The target is a porin family protein from Thalassotalea euphylliae, possibly a single domain of it.

Target sequence: MQVLKKAGFALLALAFPLTAAAQWSIGTGYANLSSDDDGLDVSLSAVYGSVSYYHKIENTQWTVTPELRFGIGLNDDEVFDVDFEIDRFVALSVKGQYQAADNFYLFVMPSYADVKIEASFRGSSASDSESELGYGVGAGFNITEQSLLEFSFEQYDDTDLLTASIHMKF

Starting minibinder: VLNHIEIIKFIQEVKDLIEELEEEYGGNKNSKISQIFRLAFKVYVEELIESIDDPEEPEETLKPMEKFKKYLKEILKKKKQ

Predicted structure:
């Protein structure tokens, strides 16, 4: 009974948000990490997955949304004849969301991110990871009752992060 | 043993420039710019060490590394103005 087992897992997955008295989402997005200072221009791209939990504050237009993101690099950038790329990043955020219209919300997002960068030159490579506290702002669109489109601008010291993502609530 | 002392002094000189620049950026080692400088330095040094036994290979690393050093000096001058 493979179909019944798969249906059972699907029903269990759908029931989890209802039993938790809150809504969850799984998302995927594109991120561009850039830093530009004193003529040094670095731009690195990644793709990420996310898990978010929506806690709506009753009788308000506010939602508090903890979110975990995990990404891997898509491309590299060459600086000083050295190739740089994102190995992986992990970010933990808490979005404060304000529902400004029926299908549109704004948010602020304090975040803590750890980014591992790999550098390559000829036959040698090295990597290093750094963690940084940051903050961001963004906007989201309720495309359907279960699907969201989000954009964010986040700043971590000398580094900017631009994201575009889609989320599916369950 | 060809010019090992001179290579070590060059490596230290570049390292000192990076540290001085990090102080001009407020001492934040977690900044992406600082991370880029440190990673570039690290792979240059690793490649230089791996090339020490080949008479012509160190030059292929020393040339871009010298360009990197000049760049660090130029940025440092701008930051101190």
């Amino acid at each position: 009974m493979q179909v019944l087992k798969k249906a059972g897992f699907a029903l269990l997955a759908l029931a989890f948000p209802l039993t938790a008295a809150a809504q969850w989402s799984i998302g995927t997005g594109y991120a561009n990490l850039s830093s530009d200072d004193d003529g040094l221009d670095v731009s690195l791209s990644a793709v990420y997955g996310s898990v978010s939990y929506y806690h709506k504050i009753e009788n308000t237009q506010w939602t508090v949304t903890p979110e975990l993101r995990f990404g891997i690099g898509l491309n590299d950038d060459e600086v000083f004849d050295v190739d740089f790329e994102i190995d992986r990043f992990v970010a933990l955020s808490v979005k404060g969301q304000y529902q400004a219209a029926d299908n549109f919300y704004l948010f602020v997002m304090p975040s803590y991110a750890d980014v591992k960068i790999e550098a390559s030159f000829r036959g040698s490579s090295a990597s290093d990871s750094e963690s940084e506290l940051g903050y961001g702002v963004g906007a989201g669109f309720n495309i359907t009752e279960q699907s969201l489109l989000e954009f964010s601008f986040e700043q971590y010291d000398d580094t900017d992060l631009l994201t575009a993502s889609i989320h599916m609530k369950f | 043993v060809l010019n090992h002392i001179e290579i070590i002094k060059f490596i230290q000189e570049v390292k000192d420039l990076i540290e001085e620049l990090e102080e001009e950026y407020g001492g934040n080692k977690n900044s992406k710019i600082s991370q880029i400088f440190r990673l570039a330095f690290k792979v240059y040094v690793e490649e230089l060490i791996e090339s020490i036994d080949d008479p012509e290979e160190p030059e292929e690393t020393l040339k871009p590394m010298e360009k990197f050093k000049k760049y660090l000096k130029e940025i440092l001058k701008k930051k101190k103005q």

The binder's second helix lies across the target's strands. Binder Ile36, Leu39 and Val43 cover a hydrophobic patch that includes target Val82, Phe84 and Ala119, while binder Tyr44 hydrogen-bonds to the backbone of target Phe80. The third helix rests on target Phe80 and Phe121, and polar side chains meet the acidic residues around the edges. All structures and outcomes here come from calculation, and no affinity has been measured.

## Mutant 1

Changing binder tyrosine 25 to arginine and alanine 40 to isoleucine brings a predicted gain. In the first helix, Arg25 trades a hydrogen bond to target Asp38 for a salt bridge with target Asp37. Ile40 packs against target Val82 and Phe84, which alanine hardly reached. Both suit their surroundings, so either could be responsible. This mutant becomes the current lead.

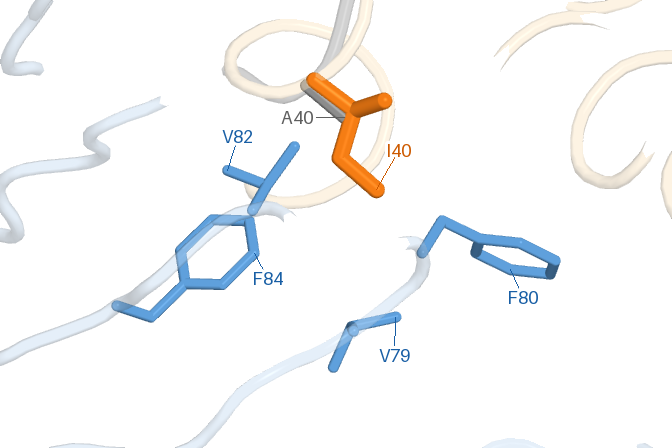
Alanine 40 to isoleucine beside target Val79, Phe80, Val82 and Phe84, with the old side chain gray, the new one orange and target residues blue. Throughout, dashed lines are the polar contacts of just the one model drawn; the discussion ignores those that don't recur across predictions.

## Mutant 2

Tyrosine 44 to phenylalanine with phenylalanine 68 to histidine is strongly disfavored by the calculation. No reliable binding pose emerges. Phenylalanine lacks the hydroxyl for bonding to the target Phe80 backbone, and histidine puts a more polar ring where binder Phe68 lay against that same residue.

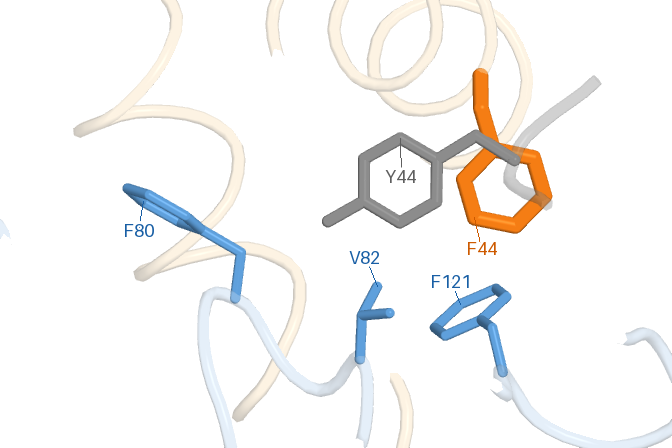
Tyrosine 44 to phenylalanine, overlaid on the lead's pose near target Phe80, Val82 and Phe121.

## Mutant 3

Lysine 29 to methionine, serine 31 to threonine, glutamine 35 to asparagine and leucine 39 to alanine produce a large predicted loss. Binder Leu39 spanned target Phe84, Ile117, Ala119 and the Ala126 to Asp128 stretch, but alanine keeps only Phe84, probably leaving a hollow. The shorter Asn35 bonds to target Glu130 instead of the Asp128 backbone. The replaced loop residues made little contact.

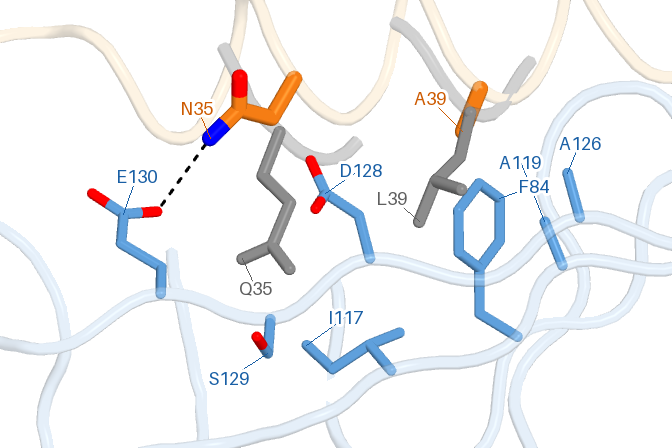
Leucine 39 to alanine and glutamine 35 to asparagine, with target Phe84, Ile117, Asp128 and Glu130.

## Mutant 4

With arginine 38 to leucine and isoleucine 40 to arginine, the modelled interaction gets much weaker. The binder has no dependable placement. Leucine cannot maintain the salt bridges to target Asp128 and Glu130, while Arg40 would push a charge against hydrophobic target Val82 and Phe84.

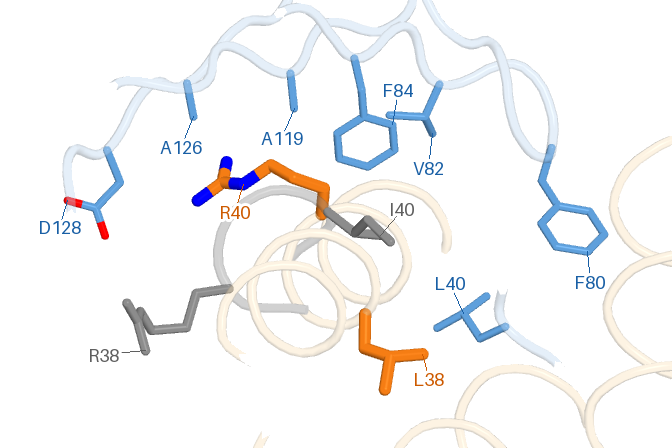
Isoleucine 40 to arginine and arginine 38 to leucine, with target Val82, Phe84 and Asp128.

## Mutant 5

Arginine 25 to tyrosine plus asparagine 30 to arginine is predicted to be harmful. Binder Tyr25 recovers its hydrogen bond to target Asp38 but gives up the Asp37 salt bridge, a plausible cost. In the loop, binder Arg30 rests on target Glu130 without forming a compensating salt bridge.

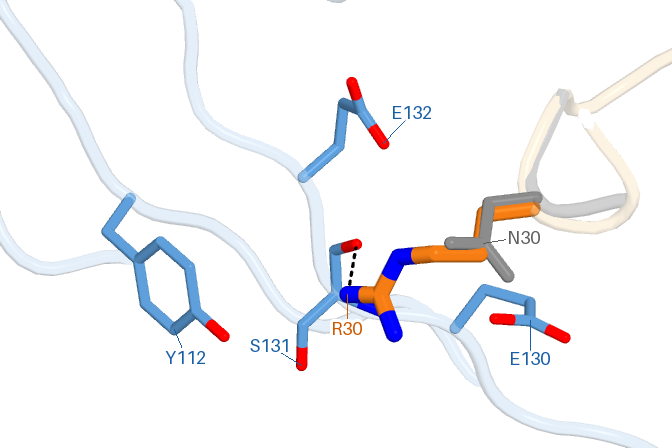
Asparagine 30 to arginine near target Glu130, Ser131 and Glu132.

## Mutant 6

Tyrosine 71 to histidine and lysine 79 to arginine, both in the third helix, are together predicted to be helpful. His71 keeps contact with target Phe80 and adds packing on Gly39 and a hydrogen bond to the Asp38 backbone. Arg79 pairs with target Asp37 as well as Asp38, as its broad charged group allows. Both replacements join the current lead.

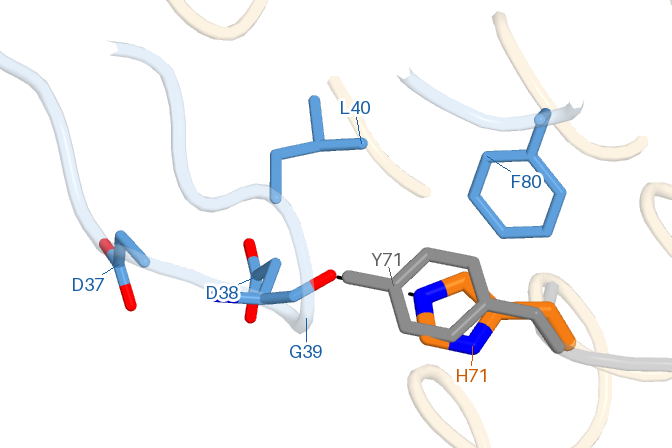
Tyrosine 71 to histidine beside target Asp38, Gly39 and Phe80.

## Mutant 7

Serine 31 to tyrosine, phenylalanine 37 to tryptophan, leucine 39 to arginine and phenylalanine 68 to tryptophan give a large predicted loss. Binder Tyr31 forfeits serine's hydrogen bond to target Asp158. Binder Arg39 finds backbone hydrogen bonds but loses target Ala119, Ala126 and Ser127, and its charge probably fits the patch poorly. The tryptophans gain no new partners.

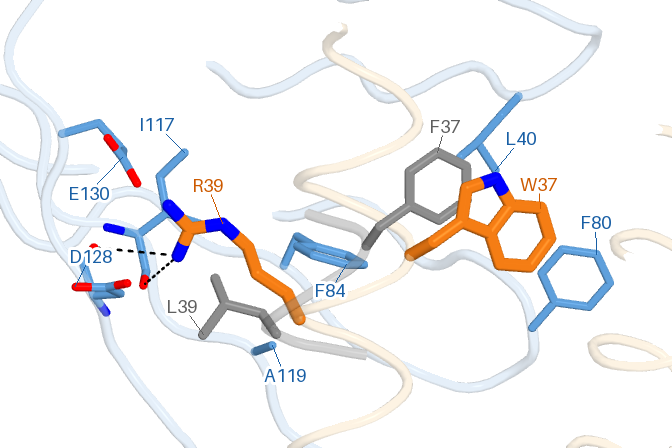
Leucine 39 to arginine and phenylalanine 37 to tryptophan, with target Leu40, Phe84, Ile117 and Asp128.

## Mutant 8

The calculation strongly disfavors the combination of asparagine 28 to tyrosine, glutamine 35 to lysine, glutamate 47 to tryptophan and histidine 71 to aspartate. Each replacement removes hydrogen bonding to the target: position 28 to Glu132 and Asp157, 35 to the Asp128 backbone, 47 to Ser124, and 71 to the Asp38 backbone. A new salt bridge from binder Lys35 to target Glu130 apparently cannot compensate.

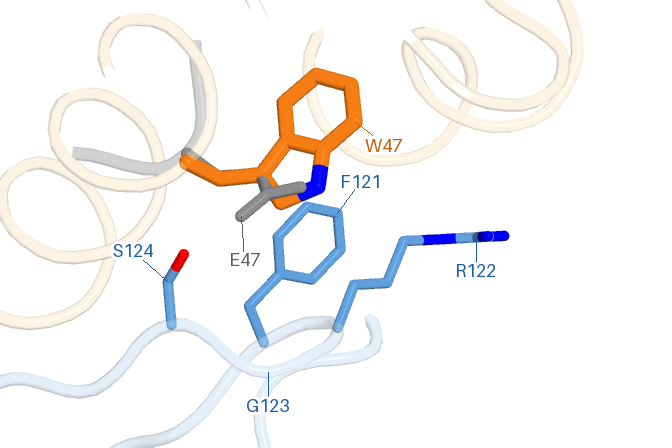
Glutamate 47 to tryptophan near target Phe121, Arg122 and Ser124.

## Mutant 9

Lysine 32 to glutamate, arginine 38 to methionine, leucine 39 to arginine and glutamate 60 to aspartate make the modelled interaction far weaker. No trustworthy pose remains. Likely contributors are repulsion between binder Glu32 and target Glu132, loss of the Arg38 salt bridges, and a charge at position 39. Binder Asp60 also has less reach toward target Arg122.

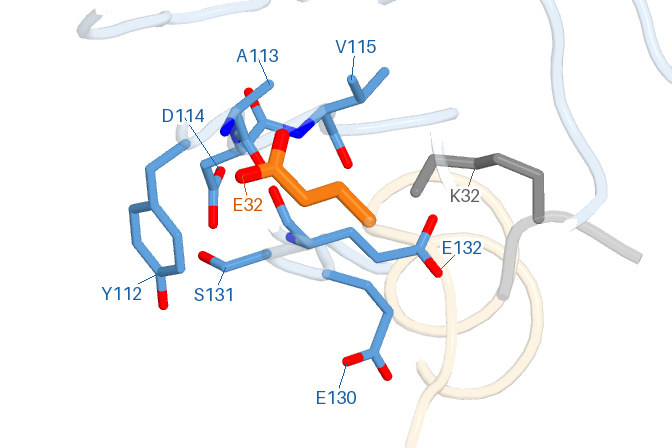
Lysine 32 to glutamate, overlaid on the lead's pose near target Val115, Glu130 and Glu132.

## Mutant 10

Phenylalanine 37 to methionine, glutamate 46 to alanine, glutamate 47 to histidine and isoleucine 75 to valine yield a predicted gain. Binder His47 preserves the hydrogen bond to target Ser124 and now packs there too. Met37 and Val75 still touch target Leu40 and Asp38, respectively, and Ala46 stays marginal. Binder Lys42 gains a salt bridge with target Asp128, though others disappear. Shedding negative charge may help, but the contacts single out no cause. This becomes the current lead.

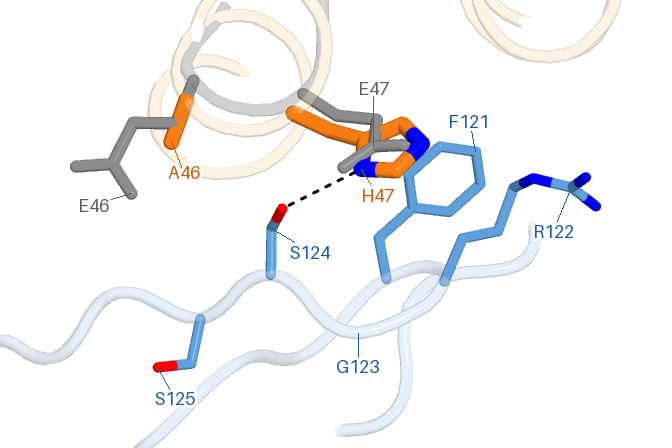
Glutamate 47 to histidine and glutamate 46 to alanine, with target Phe121, Arg122 and Ser124.

## Mutant 11

Lysine 42 to glutamate with tyrosine 44 to phenylalanine is predicted to be very harmful. The model cannot place the binder with confidence. Glu42 would repel target Asp128, lysine's former partner, and the position 44 hydroxyl is missing again.

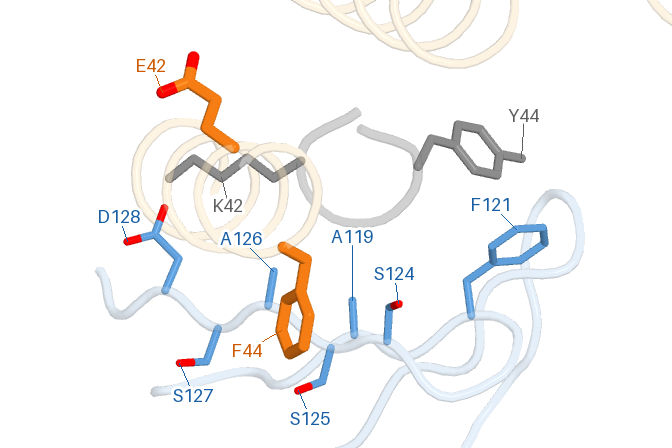
Tyrosine 44 to phenylalanine and lysine 42 to glutamate, overlaid on the lead's pose near target Phe121 and Asp128.

## Mutant 12

Lysine 32 to arginine, tyrosine 44 to phenylalanine, isoleucine 49 to alanine and arginine 79 to leucine add up to a predicted loss. Binder Phe44 still packs on target Val82 and Phe121, so a pose can survive without the Phe80 hydrogen bond. Binder Leu79 abandons target Asp37 and Asp38. These losses seem to outweigh a salt bridge from binder Arg32 to target Glu132. Position 49 has no lasting contact either way.

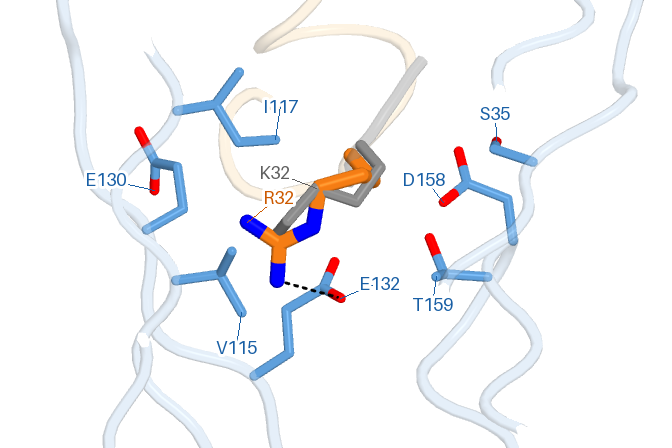
Lysine 32 to arginine near target Val115, Glu132, Asp158 and Thr159.

## Mutant 13

Under tyrosine 44 to phenylalanine and arginine 79 to lysine, the modelled interaction weakens sharply. No convincing pose is found. Lysine keeps the charge and served in earlier leads, so suspicion falls on the missing hydroxyl, although that replacement is never tested alone.

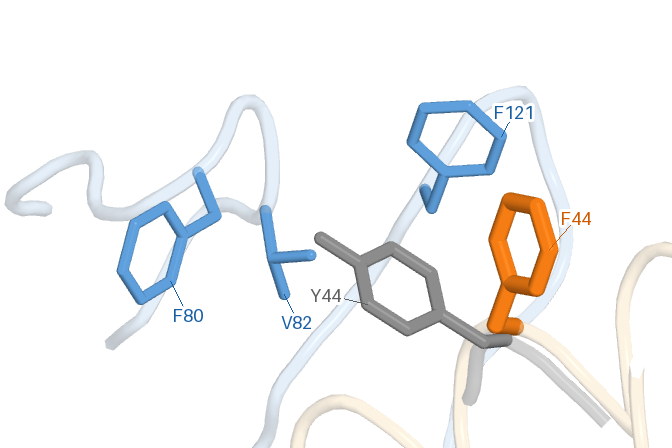
Tyrosine 44 to phenylalanine with target Phe80, Val82 and Phe121.

## Mutant 14

Asparagine 30 to tyrosine, histidine 47 to isoleucine, histidine 71 to leucine and valine 75 to asparagine are heavily disfavored by the calculation. Binder Ile47 and Leu71 still pack but cannot hydrogen-bond to target Ser124 and the Asp38 backbone, and Tyr30 loses the bond to the target Ser131 backbone. Binder Asn75 takes over bonding to Asp38, apparently without offsetting the rest.

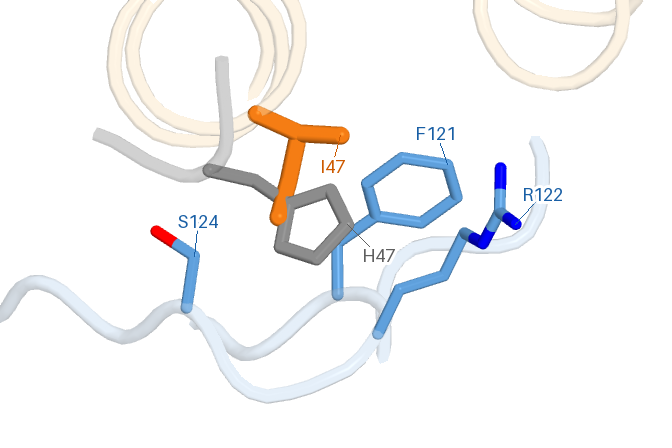
Histidine 47 to isoleucine beside target Phe121, Arg122 and Ser124.

## Mutant 15

Asparagine 30 to serine, lysine 32 to arginine, valine 43 to alanine and proline 64 to isoleucine make the modelled interaction stronger. Binder Arg32 forms a salt bridge with target Glu132, as it did in the disfavored mutant 12, but here Tyr44 and Arg79 remain. Ile64 keeps proline's partners, target Asp81 and Phe121, and may suit the helix better. Ser30 and Ala43 both lose contacts, so the interface only partly explains the gain. All these replacements are kept.

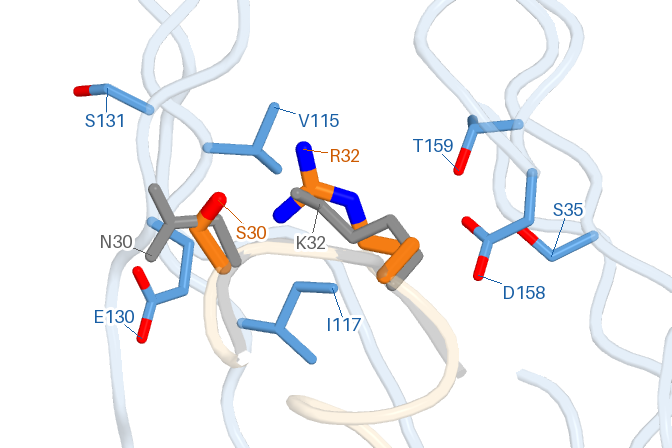
Lysine 32 to arginine and asparagine 30 to serine, with target Val115, Glu130, Ser131 and Asp158.

## What the target favors

Mutant 15 is the best design overall, with a confidently modelled interface and a large predicted gain over the start.

Final sequence: VLNHIEIIKFIQEVKDLIEELEEERGGNKSSRISQIMRLIFKAYVAHLIESIDDPEEPEETLKIMEKFKKHLKEVLKKRKQ

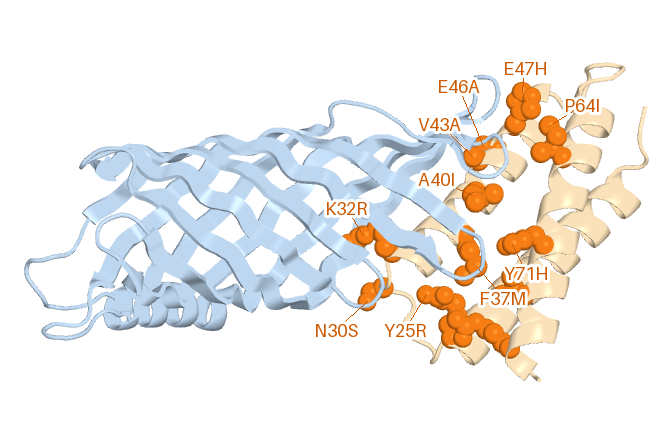
The final complex, with the target pale blue, the binder pale orange and side chains that differ from the start as orange spheres.

The predictions favor a hydrophobic center, with binder Ile36, Leu39 and Ile40 covering the patch around target Val82 and Phe84, and Ile64 and Phe68 resting on target Phe121 and Phe80. Around it, they favor positive side chains: binder Arg25 and Arg79 at target Asp37 and Asp38, Arg32 at target Glu132, and Arg38 and Lys42 along target Asp128 and Glu130. Binder positions 44, 47 and 71 appear to need side chains that both pack and hydrogen-bond, with tyrosine at 44 and histidine at the others. Binder Ser31 and Gln35 supply further hydrogen bonds.

Disfavored designs put a charge at 39 or 40, shrink Leu39, place acids at 32, 42 or 71, add bulk to the loop at 28 to 31, or remove the Tyr44 hydroxyl. Because replacements always come in groups, each of these preferences is an inference.